# A minibinder interface on a COX assembly mitochondrial protein

The target was a COX assembly mitochondrial protein from Cebinae, with the sequence: MALDPADQHLRHVEKDVLIPKKMREKARERCSEQIQDFTKCCKDSGVLMVIKCRKENSALKECLTAYYTDPAFYEECKMEYLKEREEFRRTGIPAKKRLQKLPTSM

The starting design was a 74-residue minibinder: DEEEESEEAEAERLLREVERLIREARRLAARNGSPEARELVASADALREMMKEDPPPSSEIYIRRLADFIRRLQ

Predicted structure:
């Protein structure tokens, strides 16, 4: 039995693709205010948004980069990924597919 | 175990979308000539320069909105 089962059970695709994907999703949630501010600036600025919204873009980049480079955030995302993996192993229901119900709404 | 898009694949897809937007913006500017069309080309070029440094949410938002402007100006 491994001392840290999470570390012993991580596959390359989990470390290189799935956990980084979780980090991007969670960081977007954590930086939702910066995303909203950036989006509003883009709506207000029109075609010149790339130029006019540099401050809001920098704030969003700074927020996301802080999470992407934070080892504690990585561990949090890894733990959440593993929790979802274990729940899927128990129920057979992926967390993402629990949100998709479009075909039955009619 | 899933058909999820990797970080590298996402970046490649976004780059292709930006290059498509630049071509469309240049066609519009050549046909139209308006200040707005020229600004659209400048914005699309600026986005390509920033793409490798910008995180995906910024790039995706810019791409979506520039595409919408191109459709409106045609």

The site centred on a largely hydrophobic target patch formed by F38, C42, M49, V50 and the loop at G46 to L48. Beside it lay target N57, K61 and L64, with K21, R24 and R28 on another helical stretch. The binder's second and third helices covered the patch, the loop between them ran past target N57 and K61, and its first helix reached target R24.

All structures and effects described here came from a prediction model, and real binding may differ. Each step made one substitution in the parent sequence, the best design up to that point, and was judged against it.

## The connecting loop and the first helix

In step 1, the loop substitution P56D was predicted to impair binding. The proline had no steady target contact, and the aspartate only grazed target N57 and K61. It may have given up the proline's backbone restraint for little in return, and the parent was kept.

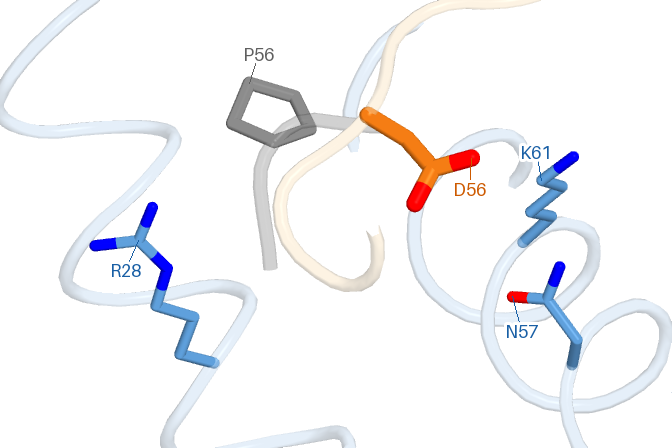
P56D near target R28, N57 and K61, with the old side chain in gray, the new one in orange and target residues in blue. Each close-up shows one of several predicted models, with close polar atoms joined by dashes; a bond that most other predictions lack is treated as absent in the text.

Step 2 introduced E7Q in the first helix and was expected to enhance affinity. A salt bridge with target R24 gave way to packing against target P20. These contacts did not readily explain the gain, although a neutral amide may have eased repulsion in this glutamate-rich segment. Q7 was carried forward.

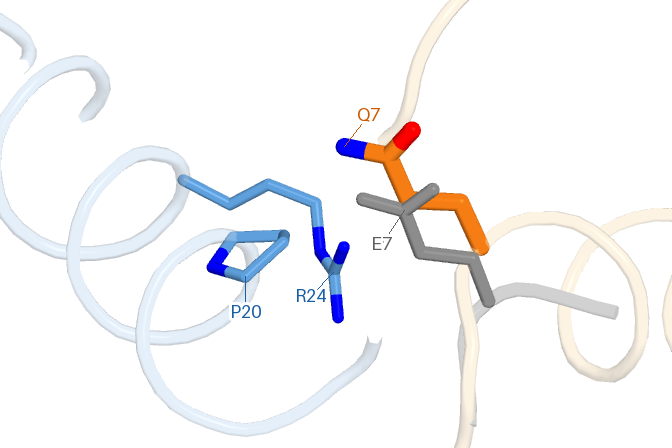
E7Q beside target P20 and R24.

## The third helix and the loop preceding it

R65F, made in the third helix in step 3, was predicted to stabilize the complex. The arginine had lain against target C42, K43 and M49. Phenylalanine kept all three and added target T39, while binder E39 gained contact with target V47. A nonpolar ring probably suited the sulfur-containing side chains better than a positive charge did, especially next to a lysine. F65 joined the parent sequence.

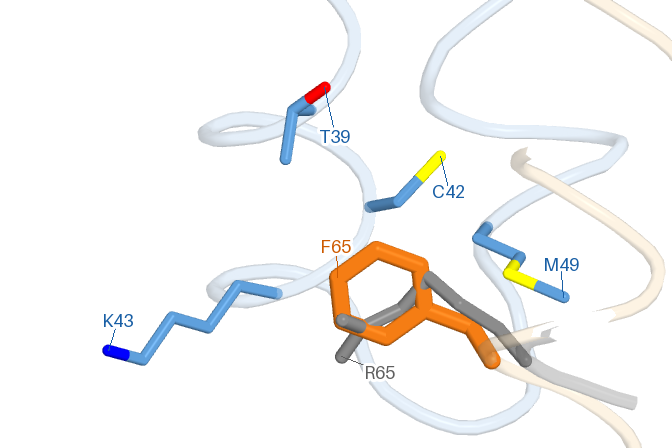
R65F among target T39, C42, K43 and M49.

Step 4 placed P55K in the loop and was expected to reduce affinity. The proline had rested on target K61 and L64, whereas lysine found no steady partner, and binder P57 lost target R28. New packing by the second helix on target L48 and V50 apparently did not compensate.

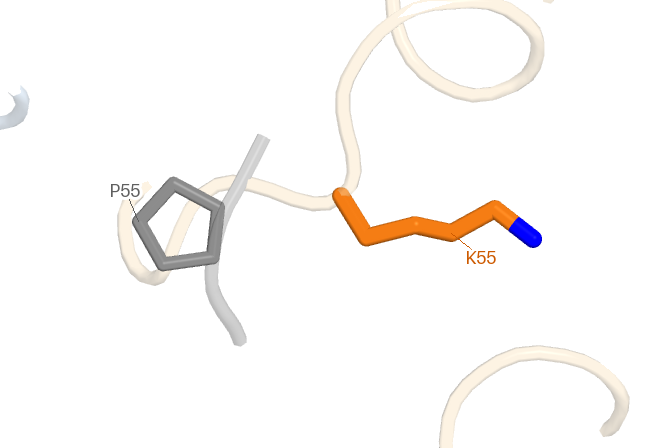
P55K, with the old binder laid onto the new pose and no target residue close enough to draw.

F65Y, in step 5, was predicted to diminish binding. Tyrosine met the same target residues as phenylalanine: T39, C42, K43 and M49. The contacts therefore offered no explanation, but the added hydroxyl may have been costly to shield from water, which would agree with phenylalanine also outperforming arginine.

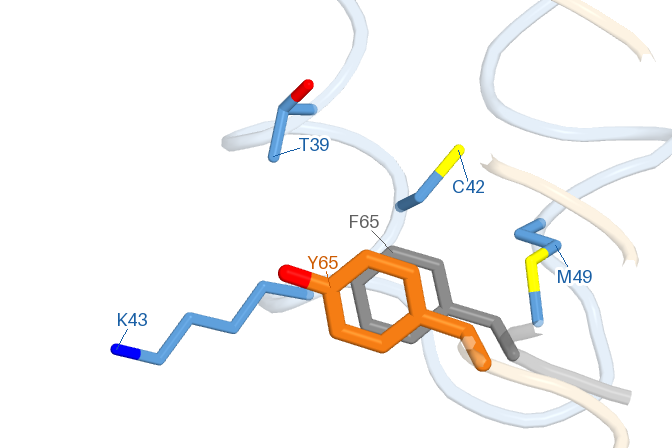
F65Y against target T39, C42, K43 and M49.

In step 6, E60L in the third helix was predicted to be damaging. The glutamate had only brushed target R28, and leucine made no steady contact; binder E39 also left target V47. Even a loosely placed acid may have contributed some attraction to the arginine.

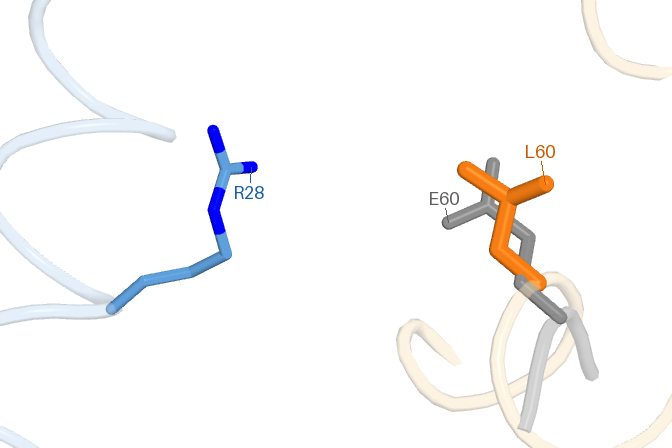
E60L near target R28.

The loop substitution P57R followed in step 7 and was predicted to destabilize the complex. Proline had packed on target R28 and L64, but arginine reached target Y68 instead. The pose shifted, and binder P55 lost target K61 and L64, despite new contacts from binder S58 and Y62. A long, positive side chain seemed poorly suited to this position.

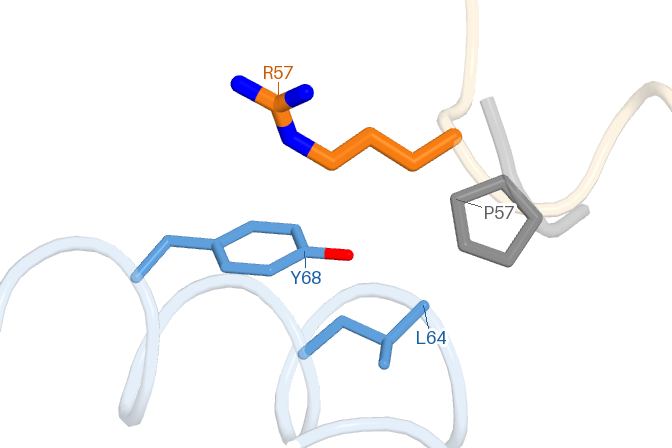
P57R with target L64 and Y68, the old binder laid onto the new pose.

## The aromatic residues facing target M49

Y62L, in step 8, was predicted to impair binding severely. From the third helix, the tyrosine had spanned target F38, C42, M49 and V50. With leucine, the model could not place the binder with confidence, so no new contacts could be read. The broad ring was probably needed to cover the centre of the patch.

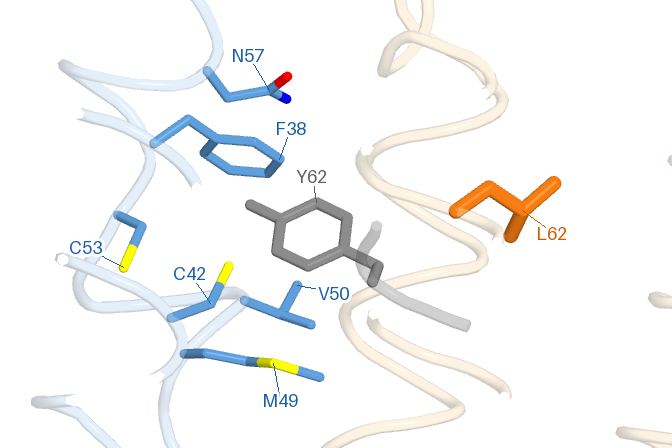
Y62L with target F38, C42, M49, V50, C53 and N57, the variant laid onto the earlier design's pose.

Step 9 made F69L further along that helix and was expected to reduce affinity sharply. Leucine retained the phenylalanine's contacts with target G46 and V47 but not with M49. The pose moved, and binder P55 and P57 lost packing as well. Hydrophobicity alone appeared insufficient without the reach of the ring.

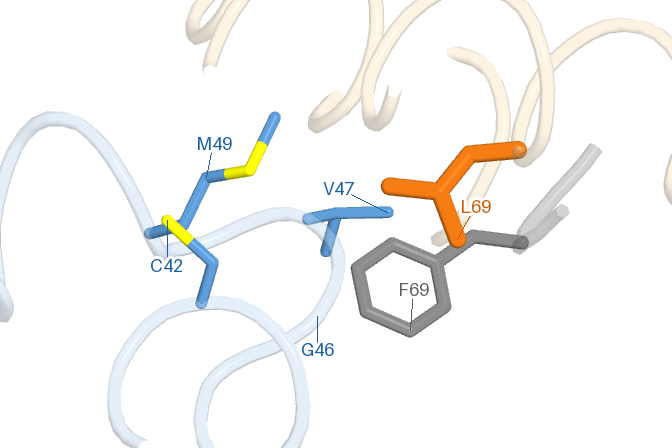
F69L beside target C42, G46, V47 and M49.

## The loop and second helix, from target K61 to V47

For S58F, the loop substitution of step 10, the model predicted greatly diminished binding. Serine had touched target F38 and hydrogen-bonded to target N57. Phenylalanine lost both and lay against target R28, I35, L60 and L64 in an altered pose, with binder P55 leaving target L64 and binder P57 leaving target R28. The ring seemed to gain its contacts by displacing the loop.

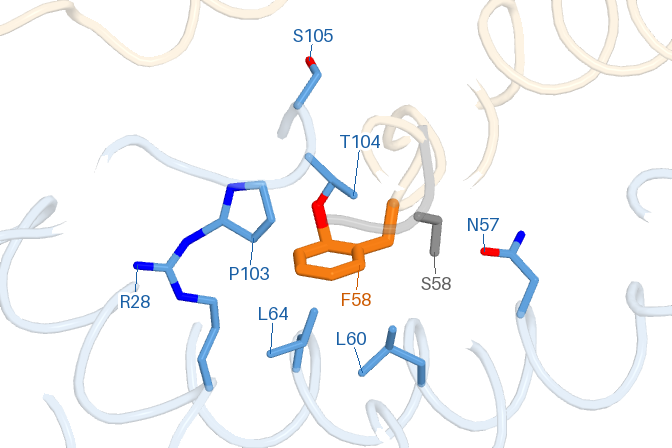
S58F near target R28, N57, L60 and L64.

Step 11 reversed a loop charge with D54K and was predicted to destabilize the complex markedly. Aspartate had formed a hydrogen bond with target N57 and a salt bridge with target K61. Lysine held neither, the binder shifted, and its P55 came away from target K61 and L64. Repulsion between the two lysines was a plausible cause.

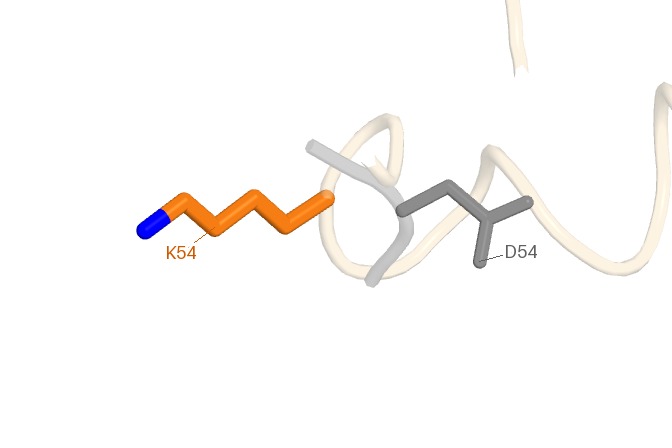
D54K, with the old binder laid onto the new pose and no target residue near enough to show.

P56Y, in step 12, was expected to reduce affinity. The proline's faint contact with target R28 disappeared, and tyrosine made no steady replacement, although the second helix gained packing on target L48 and V50. As with aspartate here, the cost may have lain in loop shape.

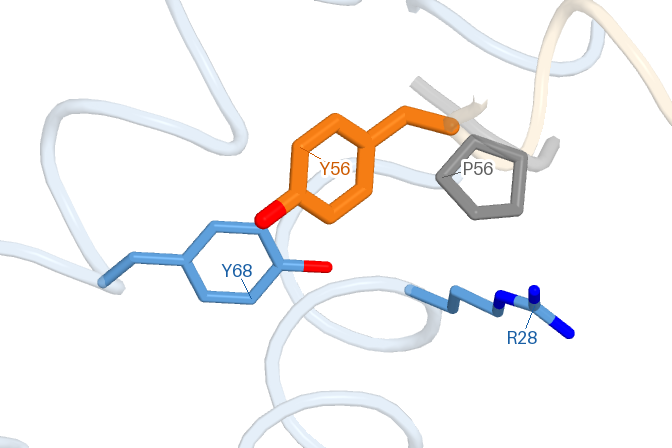
P56Y near target R28 and Y68.

In step 13, L40Y in the second helix was predicted to be highly damaging. Both side chains packed on target V47, yet the binder's loop lost contact with target R28, K61 and L64. The bulkier ring may have disturbed the seating of the helices, though the local contact did not show how.

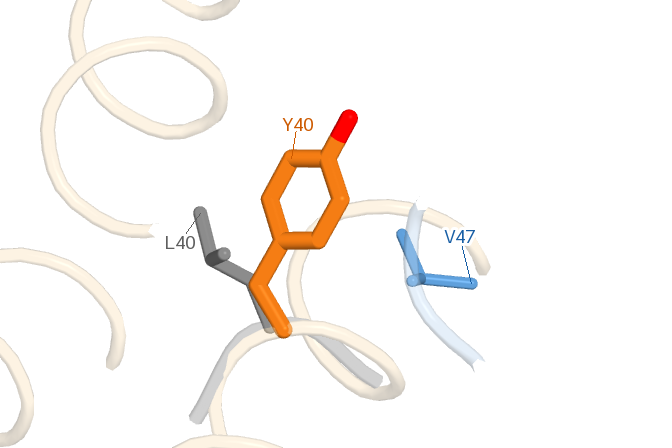
L40Y against target V47.

Step 14 returned to the loop with D54W, which was predicted to impair binding. Tryptophan packed on target F38, V50 and N57 but gave up the aspartate's hydrogen bond and salt bridge, and binder F65 lost target T39. The penalty was smaller than for lysine, suggesting that packing or the absence of repulsion softened the loss of the acid.

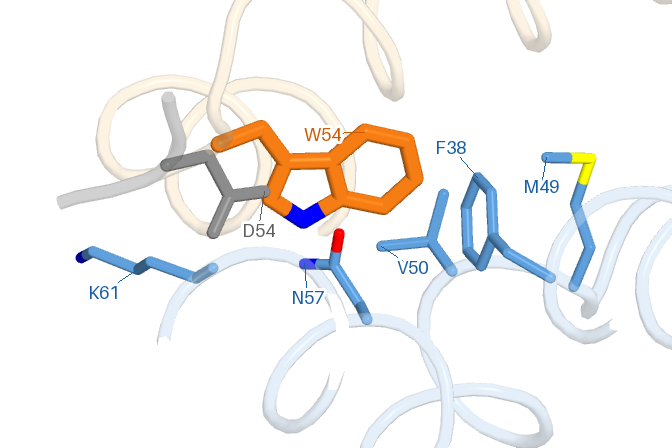
D54W among target F38, M49, V50, N57 and K61.

E53Q, at the end of the second helix in step 15, was predicted to diminish binding. Glutamate had made only marginal contact with target K61, and glutamine had no steady partner. Since the two are similar in size, lost electrostatic attraction was the likeliest explanation.

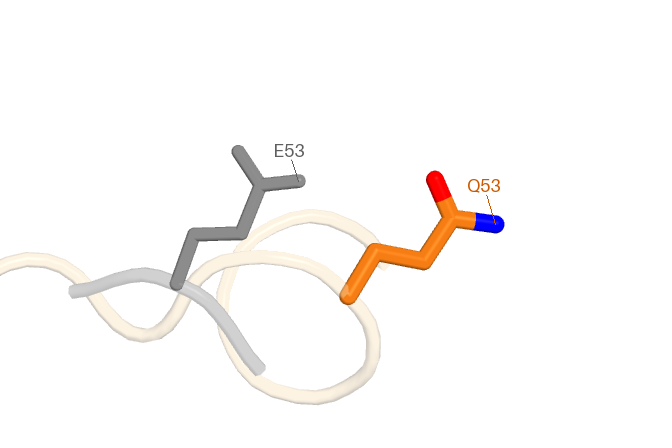
E53Q, with the old binder laid onto the new pose and no target residue within drawing range.

## Target F38 and the basic residues around the patch

Step 16 made I61T in the third helix and was expected to reduce affinity substantially. Threonine kept the isoleucine's contact with target F38 and added target C42, so lost partners could not account for the result. A smaller, polar side chain probably made a poorer match for this hydrophobic surface.

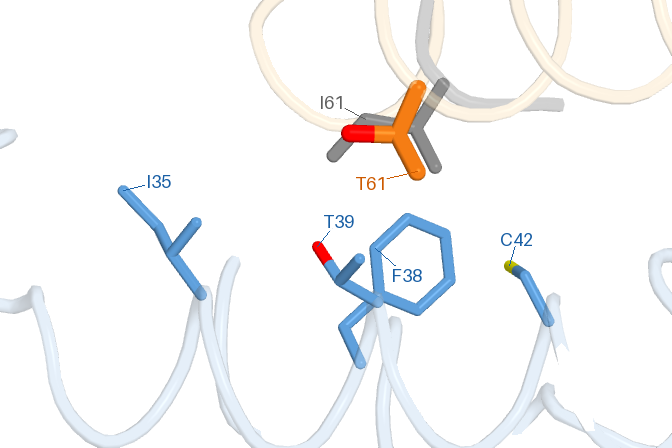
I61T beside target I35, F38, T39 and C42.

Near the binder's N-terminus, E4R was predicted in step 17 to be damaging. The glutamate's salt bridge with target K21 vanished, arginine made no steady contact, and the pose changed. A positive charge was presumably unwelcome beside the lysine.

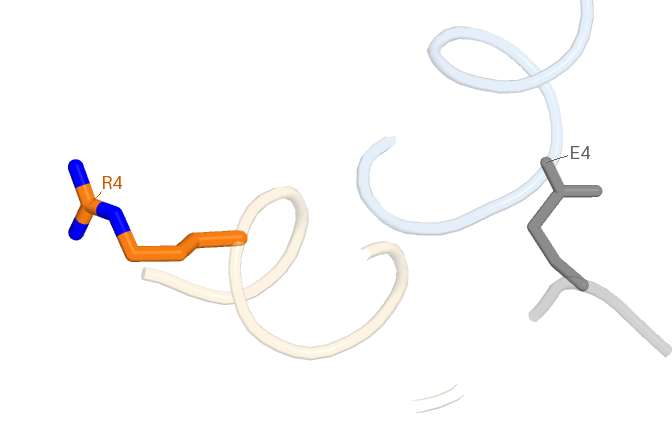
E4R, with the old binder laid onto the new pose and no target residue close enough to appear.

In step 18, the loop substitution P57G was predicted to boost binding. The proline's packing on target R28 and L64 was replaced by a hydrogen bond from the glycine backbone to target N57. Binder P55 likewise exchanged its packing on target K61 and L64 for a backbone hydrogen bond to K61, while binder E39 left target V47. Glycine's small size and flexibility probably let the loop settle in a way that neither proline nor arginine allowed. G57 was carried forward.

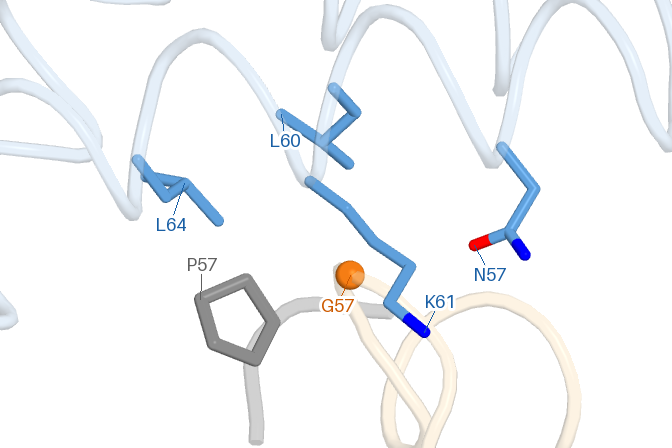
P57G near target N57, L60, K61 and L64, with the old binder laid onto the new pose.

Step 19 introduced E10Y in the first helix and was predicted to impair binding greatly. The salt bridge with target R24 became a packing contact, and the tyrosine hydrogen-bonded to target R28. Although binder Q7, E39 and D54 gained contacts, both of the loop's new backbone hydrogen bonds disappeared, and binder L66 left target M49. The ring apparently could not make up for these losses and that of the charge pair.

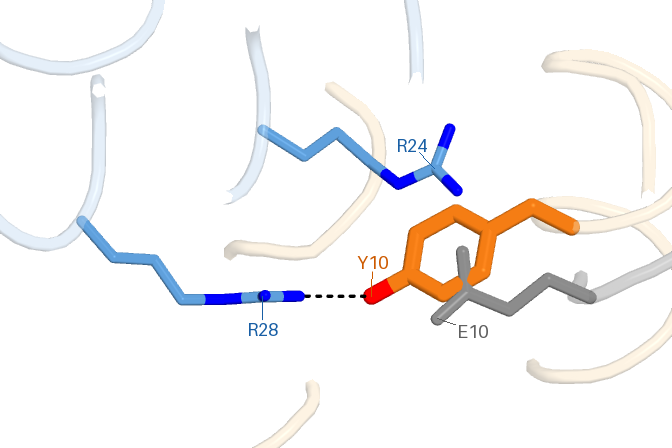
E10Y with target R24 and R28.

## What the target asks of a binder

The best design came from step 18 and combined E7Q, R65F and P57G. It was expected to bind far better than the starting design, and its interface was modelled with confidence.

Its sequence was: DEEEESQEAEAERLLREVERLIREARRLAARNGSPEARELVASADALREMMKEDPPGSSEIYIRFLADFIRRLQ

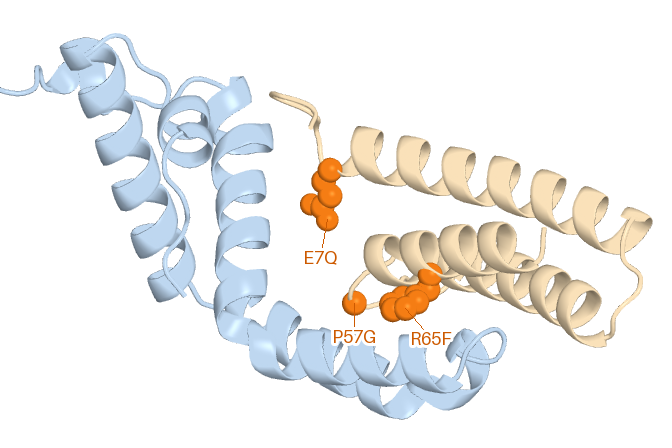
The final complex, with the target in pale blue, the binder in pale orange and the side chains that differ from the start as orange spheres.

The predictions favored a hydrophobic third helix over the target patch. Binder I61 lay on target F38, Y62 spanned target F38, C42, M49 and V50, F65 covered target T39, C42, K43 and M49, and F69 reached target G46, V47 and M49. Binder L66 added packing on target M49, and L40 on target V47. Leucine at binder positions 62 or 69, threonine at 61, and tyrosine at 40 or 65 were all disfavored.

Around the patch, the predictions favored acids facing basic target residues, above all binder D54 at target K61 and binder E10 at target R24, and also preferred glutamate at binder positions 4, 53 and 60. Position 7 was the exception, where glutamine fared better. In the binder's loop they favored prolines at 55 and 56, glycine at 57 and serine at 58, with backbone hydrogen bonds to target N57 and K61. Positive or bulky side chains in this loop were to be avoided, even where they brought new contacts.